# Side-chain substitutions in a minibinder against a halobacterial SRPBCC protein

The target is an SRPBCC family protein from Halobacteria.

Target sequence: MNTVTLSRSIDAPAETVREAMADLQAFTEAAGFDDVAVDGDEVVITNHVGLLELQLELVVTVDEPDRLVLDQRDGIFESMETRYTVTGDTESCEVTAETDFALDVAIVGAVLDATVIERQRSAELTRQLDWLQERFEDGS

Starting minibinder sequence: DEEEMKKTMKVGKKFIKDFKKKFGDLDEEEEDFLRKFERLLKRIEENGDYNEDSLYELLIFIILLVKKFKKKLKKLQ

Predicted structure:
């Protein structure tokens, strides 16, 4: 099991920031994927890695005023869950984004260093947090 | 790093060789996947692309290899 965690302070009301995240299409696209399709609670991400086209199907499992959780329904991971938590008040908040993932490659007997996958995921989450912060910077 | 990537590439090369030797009945999708994997390995070696982007691509191929060939991989054990 591998974990990536990021936090960002945003000078905006917690409720307003959480509402921006509810636009799953825009919020997911902010991560920089090649294609995002949203249908209700389902999010299908398409990305290209060299000659490969990867699809990741996610489902929203928690949609509450202070949290958003998505789980992988189908994709490259054995398991994957991403959790966004928004804590704060009417003046400012902190957004925490966390991904846990597991890989099933034991059958080939290789020891895989998931550090590069963690860095890729961290970059994706950073772009989402940047998108949130940029929406609420001075001049909006 | 470069040493870890070379170890991972060695696993991939050995796998492709052993897999092709043991299974002569691959379907078109399986053959296409292995051809793409071989192409990646050749590209990395010829170009000296021992970098993070190439390592990510290599790891994705191995992950998909396990998922796509799980039944046949059990027969290699």
């Amino acid at each position: 099991m591998n974990t990536v965690t990021l936090s960002r302070s945003i000078d905006a009301p917690a409720e307003t920031v959480r509402e921006a995240m509810a636009d799953l299409q825009a919020f997911t696209e902010a991560a920089g994927f090649d294609d995002v399709a949203v249908d209700g609670d389902e999010v299908v991400i398409t990305n290209h890695v060299g000659l490969l086209e990867l699809q990741l199907e996610l489902v929203v499992t928690v949609d509450e005023p202070d949290r958003l959780v998505l789980d992988q329904r189908d994709g490259i991971f054995e398991s994957m869950e991403t959790r966004y938590t928004v804590t704060g008040d009417t003046e400012s908040c902190e957004v925490t984004a966390e991904t846990d993932f597991a890989l099933d490659v034991a059958i080939v007997g290789a020891v895989l260093d998931a550090t590069v996958i963690e860095r890729q995921r961290s970059a994706e989450l950073t772009r989402q947090l940047d998108w949130l912060q940029e929406r609420f910077e001075d001049g909006s | 790093d470069e040493e870890e990537m070379k170890k991972t590439m060695k696993v991939g090369k050995k796998f492709i060789k052993d897999f092709k030797k043991k299974f002569g009945d691959l379907d078109e999708e399986e053959e296409d996947f292995l051809r793409k994997f071989e192409r990646l390995l050749k590209r990395i070696e010829e170009n000296g692309d021992y970098n993070e982007d190439s390592l990510y691509e290599l790891l994705i191929f191995i992950i998909l290899l396990v998922k796509k060939f799980k039944k046949k991989l059990k027969k290699l054990q």

All structures and binding effects described here are computational predictions, not measurements.

## Contacts with target residues 106 to 116

In step 1, L55I is predicted to weaken binding. The binder's L55, in helix 3, rests against target V116, and isoleucine keeps that contact, so the contacts alone do not explain the decline. Isoleucine branches at the β-carbon, which may suit this helical position less well. The starting design remains the parent sequence, the best so far, on which the next step is made.

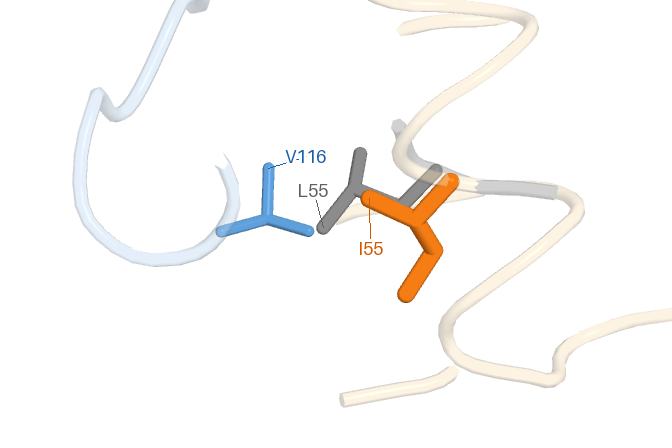
L55I beside target V116, with the old side chain in gray, the new one in orange and target residues in blue. Each close-up shows one of several predicted models, with close polar atoms joined by dashes; the text goes by what most predictions agree on, which may be fewer bonds.

The predicted effect of step 2, F15W+L40F+I62M, is stronger binding. In binder helix 1, F15 has no lasting contact with the target, whereas the larger W15 reaches target A106, I107 and A110. Position 40, in helix 2, makes no steady contact either way. In helix 3, I62 lies against target L112 but M62 only grazes I107, and the binder's L59 loses target V116.

Covering a nonpolar patch with an indole ring is a plausible source of the gain, although no substitution is tested alone. All three enter the parent sequence.

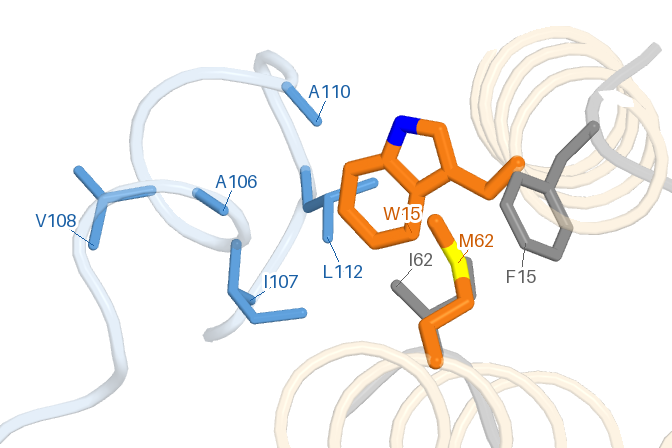
F15W and I62M with target A106, I107, V108, A110 and L112.

## The target's L52 and L54 strand and the binder's first helix

In models of the complex, the T8F+I60S variant of step 3 binds less favorably than the parent sequence. In binder helix 1, a glancing contact from T8 to target L112 gives way to F8 packing against V111. In helix 3, I60 covers target L52 and L54, but serine retains only L54, which the binder's L64 now also meets. A small polar residue probably covers these leucines poorly, though F8 may share responsibility. Both substitutions are discarded.

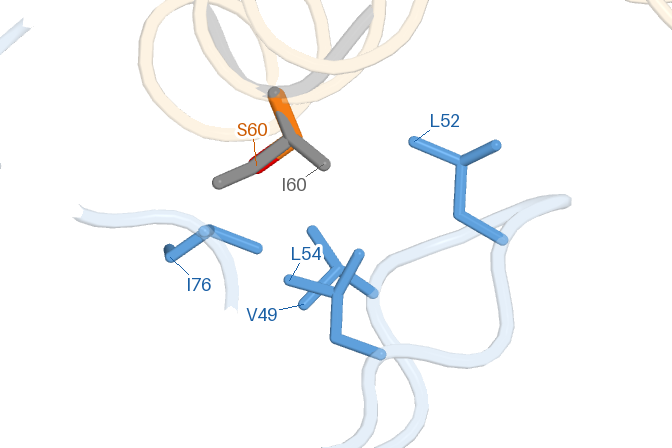
I60S with target V49, L52, L54 and I76.

Evaluated computationally, K7E in step 4 looks neutral. Neither lysine nor glutamate at this helix 1 position holds a contact with the target, which may be why reversing the charge matters so little. K7 is retained.

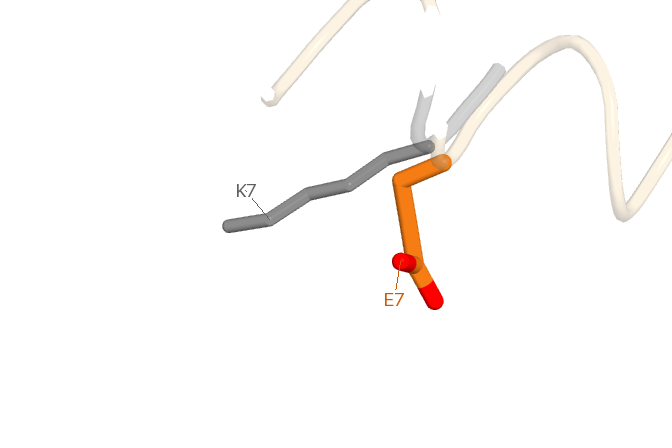
K7E, with no target residue near enough to be drawn.

The L59I+I60L mutant of step 5 is expected to bind more tightly than the parent sequence. Both positions lie in binder helix 3. L59 contacts target I117, while I59 packs against V111. L60 keeps the contacts of I60 with target L52 and L54 and adds V49.

Leucine and isoleucine are isomers, so any gain presumably comes from shape rather than added hydrophobic bulk. Their separate contributions are unknown, and the pair is carried forward.

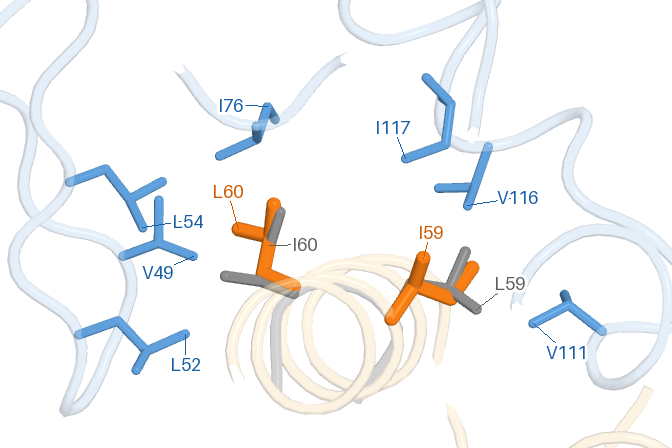
L59I and I60L with target V49, L52, L54, I76, V111, V116 and I117.

## Around target V116 and L51

In step 6, N51S+L55M seems to leave predicted binding unchanged. Binder position 51 sits in a loop and has no stable target contact with either side chain. At position 55, leucine's packing on target V116 is replaced by light touches from methionine on V111, D113 and V116. The flexible chain may be trading one firm contact for several loose ones. Neither substitution is kept.

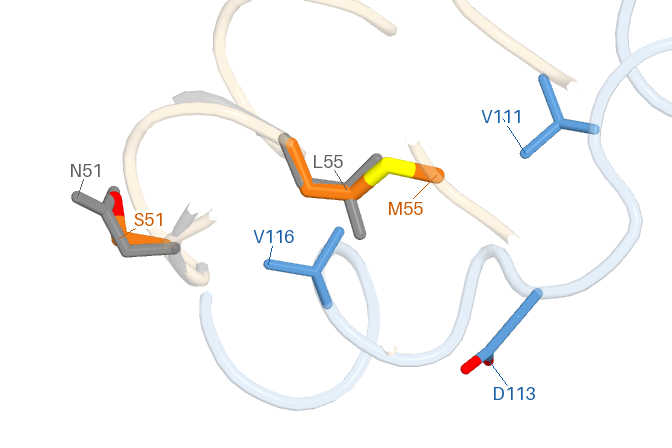
L55M and N51S with target V111, D113 and V116.

The computed effect of Y56I+F61L, step 7, is weaker binding. In binder helix 3, Y56 spans target V49, V116, I117 and Q120, whereas isoleucine reaches only V116. F61 covers target L51 and L52, and leucine keeps only L52. The binder's E57 also loses target G50, and its L60 loses target L52. The smaller side chains apparently cannot replace the broad aromatic surfaces, although the loss cannot be divided between them. Both rings stay.

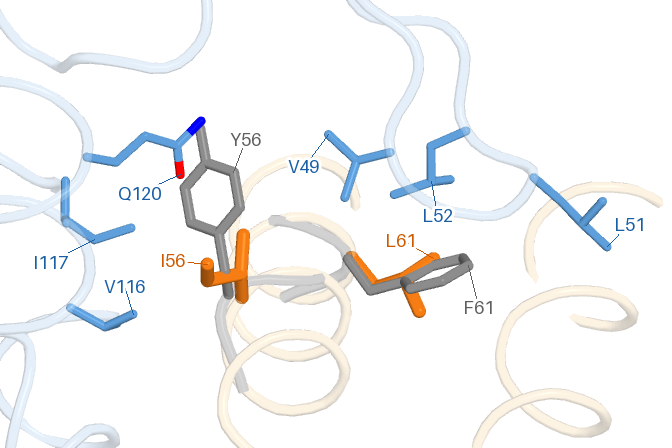
Y56I and F61L with target V49, L51, L52, V116, I117 and Q120.

In the modelled complex, the R39I variant of step 8 binds more favorably than the parent sequence. R39, in binder helix 2, has no persistent target contact, and isoleucine just brushes L51 in a target loop. A nonpolar neighbor may suit that leucine better than a charged one, but so light a contact is an incomplete explanation. R39I joins the parent sequence.

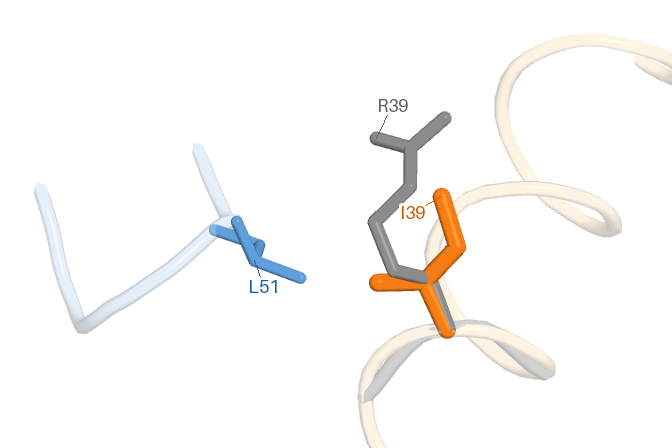
R39I beside target L51.

Assessed in silico, Y56T in step 9 looks like a loss of predicted affinity. Tyrosine packs against target V49, V116, I117 and Q120, while threonine barely reaches the last three and misses V49. The binder's L60 again loses target L52. This substitution isolates position 56 and suggests, in agreement with step 7, that a large side chain is needed to bridge the target's strand and helix. Y56 is retained.

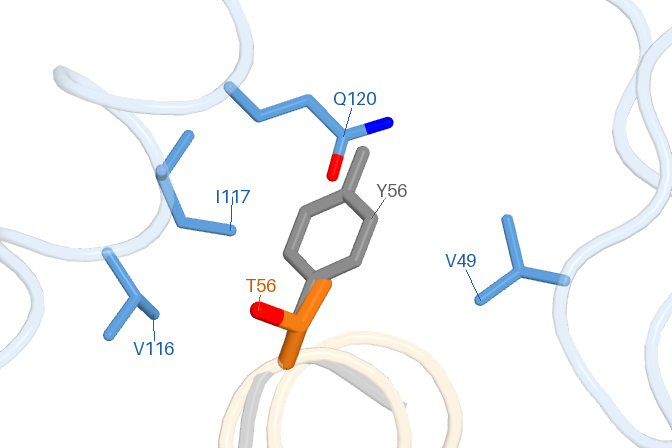
Y56T with target V49, V116, I117 and Q120.

## The binder's periphery and the target's G50–L51 loop

The K10E+D27T+F69W mutant of step 10 is predicted to bind about as well as the parent sequence. These binder positions, in helix 1, a loop and helix 3 respectively, have no steady target contact before or after. Elsewhere, the binder's E4 loses target L112 and its Y56 loses target V116, with no evident net cost. The parent sequence is unchanged.

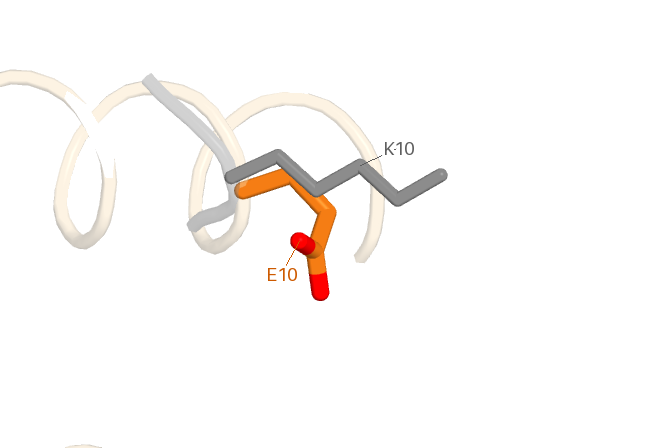
K10E, with no target residue within drawing range.

In step 11, E4R+E57W appears to hurt predicted binding severely. In binder helix 1, arginine lies against target L112 just as E4 does. In helix 3, E57 packs against target V49 and G50 and forms a hydrogen bond to the backbone of L51. Tryptophan preserves the packing but not the bond. The binder's L60 also loses target L52, while its K70 gains a salt bridge to target E78.

The missing hydrogen bond is a likely cause, since an indole cannot replace a carboxylate as an acceptor, but R4 may contribute. Both substitutions are dropped.

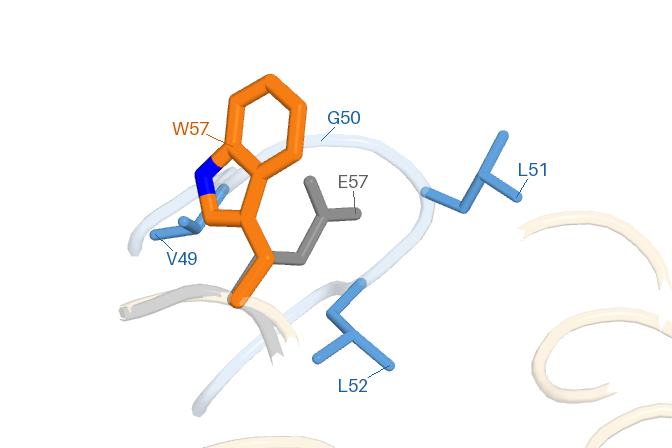
E57W with target V49, G50, L51 and L52.

The expected effect of K7E+K10E, step 12, is neither stronger nor weaker binding. Neither helix 1 lysine engages the target steadily. E7 now lies against target L112, while E10 makes no lasting contact. Together with steps 4 and 10, this suggests that charge at these positions matters little. The lysines remain.

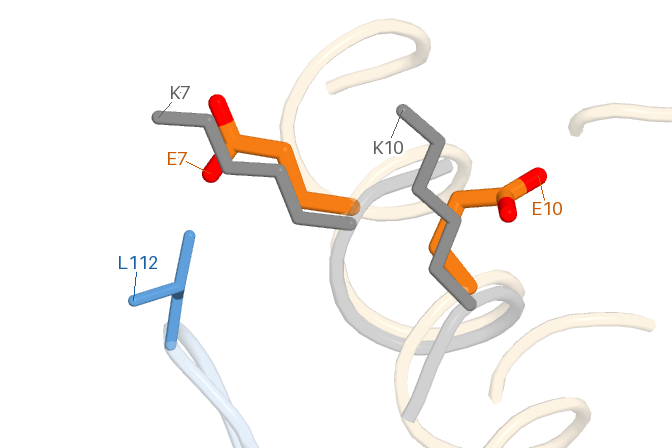
K7E and K10E with target L112.

In models of the complex, the E57D variant of step 13 binds far less favorably than the parent sequence. Aspartate keeps the charge but is one methylene shorter. It still meets target V49, yet loses G50 and the hydrogen bond to the L51 backbone. The binder's Y56 also loses target V49, and its L60 loses target L52 and L54. Added packing from binder K36 on target L51 and L52, and from binder I39 on target L51, does not make up the difference.

Tryptophan and aspartate both forfeit the same hydrogen bond, so position 57 seems to need an acceptor with glutamate's reach. E57 is retained.

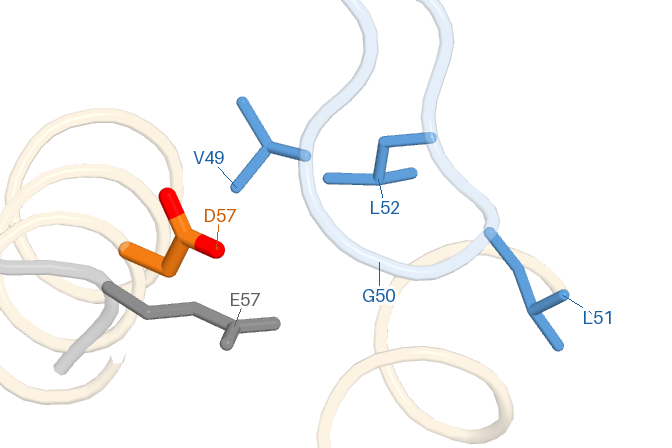
E57D with target V49, G50, L51 and L52.

## Helices 1 and 3 along the hydrophobic surface

Examined computationally, E4M+T8V+L64I in step 14 looks like an even trade. In binder helix 1, M4 gives up the contact of E4 with target L112, while V8 packs against target V111, which T8 only skims along with A110. In helix 3, I64 keeps target L52 but loses the contact L64 makes with L54. The salt bridge from binder K67 to target D74 also disappears. Gains and losses may cancel, or each may be small. None of the three is adopted.

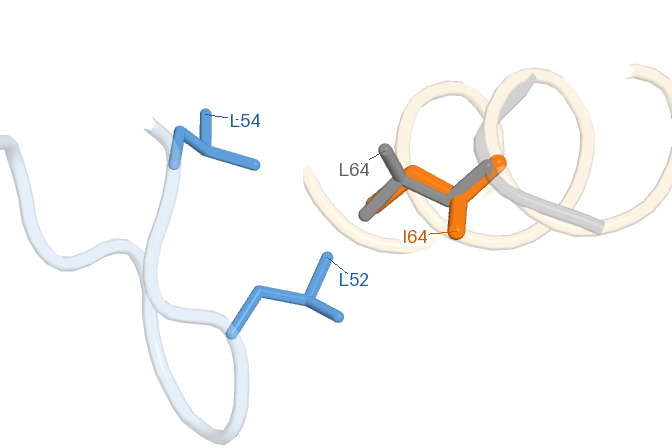
L64I with target L52 and L54.

The T8I+W15V+E52W mutant of step 15 is expected to bind more weakly than the parent sequence. Binder I8 packs against target L112 in place of threonine's light contacts with A110 and V111. V15 loses the whole patch that W15 covers, target A106, I107 and A110. In binder helix 3, W52 lies against target V116 and R119 but cannot form the salt bridge that E52 makes with R119. The binder's E4 and I59 lose target L112 and V111 respectively, and its I63 exchanges target I107 for L103.

Losing the position 15 indole or the ion pair could each account for the decline, and this step cannot separate them. The variant is set aside.

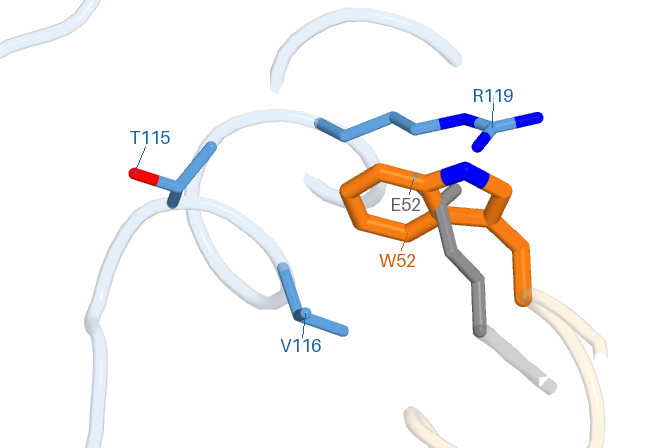
E52W with target T115, V116 and R119.

In step 16, L55M alone seems to make no difference to predicted binding. As in step 6, methionine brushes target V111, D113 and V116, where leucine packs against V116. Methionine and leucine both lack β-branching, which may explain why they are interchangeable here while isoleucine fares worse. L55 stays.

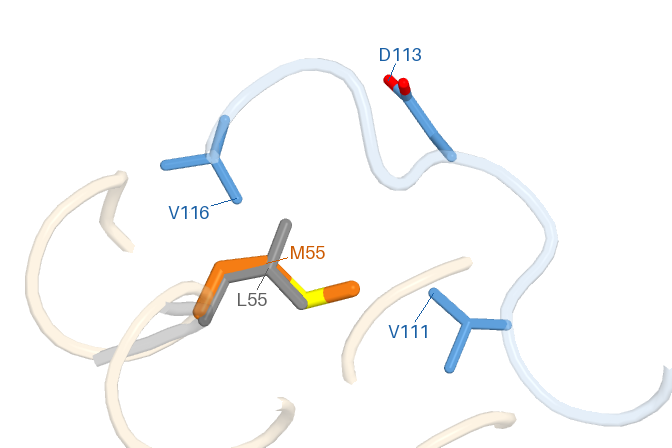
L55M with target V111, D113 and V116.

## The complete interface

The best design is the one reached in step 8, carrying F15W, R39I, L40F, L59I, I60L and I62M. Its predicted binding is far better than that of the starting design, and its interface is modelled with confidence.

Final minibinder sequence: DEEEMKKTMKVGKKWIKDFKKKFGDLDEEEEDFLRKFEIFLKRIEENGDYNEDSLYELILFMILLVKKFKKKLKKLQ

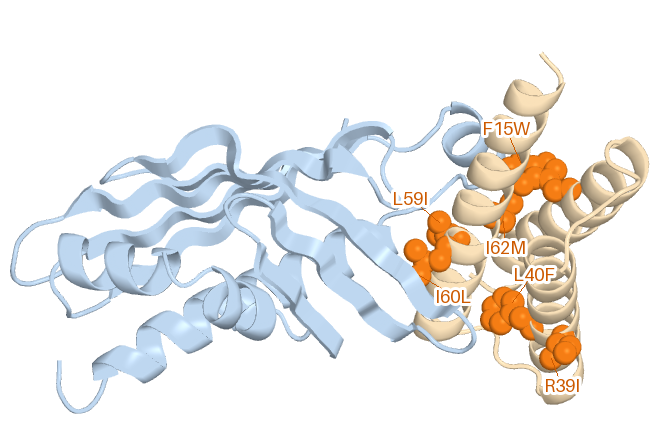
The final complex, with the target in pale blue, the binder in pale orange and side chains that differ from the start as orange spheres.

The predictions favor a largely hydrophobic face on binder helix 3, with precisely placed polar groups. Single substitutions give the clearest evidence: glutamate at 57 to hydrogen-bond with the target's L51 backbone, a large aromatic such as tyrosine at 56 to span target V49, V116, I117 and Q120, leucine or methionine at 55 beside target V116, and isoleucine over arginine at 39 in helix 2.

Combined substitutions support, less directly, tryptophan at 15 over target A106, I107 and A110, isoleucine at 59 against target V111 and I117, and leucine at 60 and phenylalanine at 61 around target L52. In the final model, binder I63 and L64 extend this nonpolar face, and binder E52, K67 and K70 pair with target R119, D74 and D104 respectively, although none of these is tested alone.

The predictions disfavor shortening or replacing the glutamate at 57, shrinking position 56 and placing isoleucine at 55, and more tentatively, small side chains at 15 and 60. Reversing the charge at binder positions 7 and 10 offers no predicted benefit.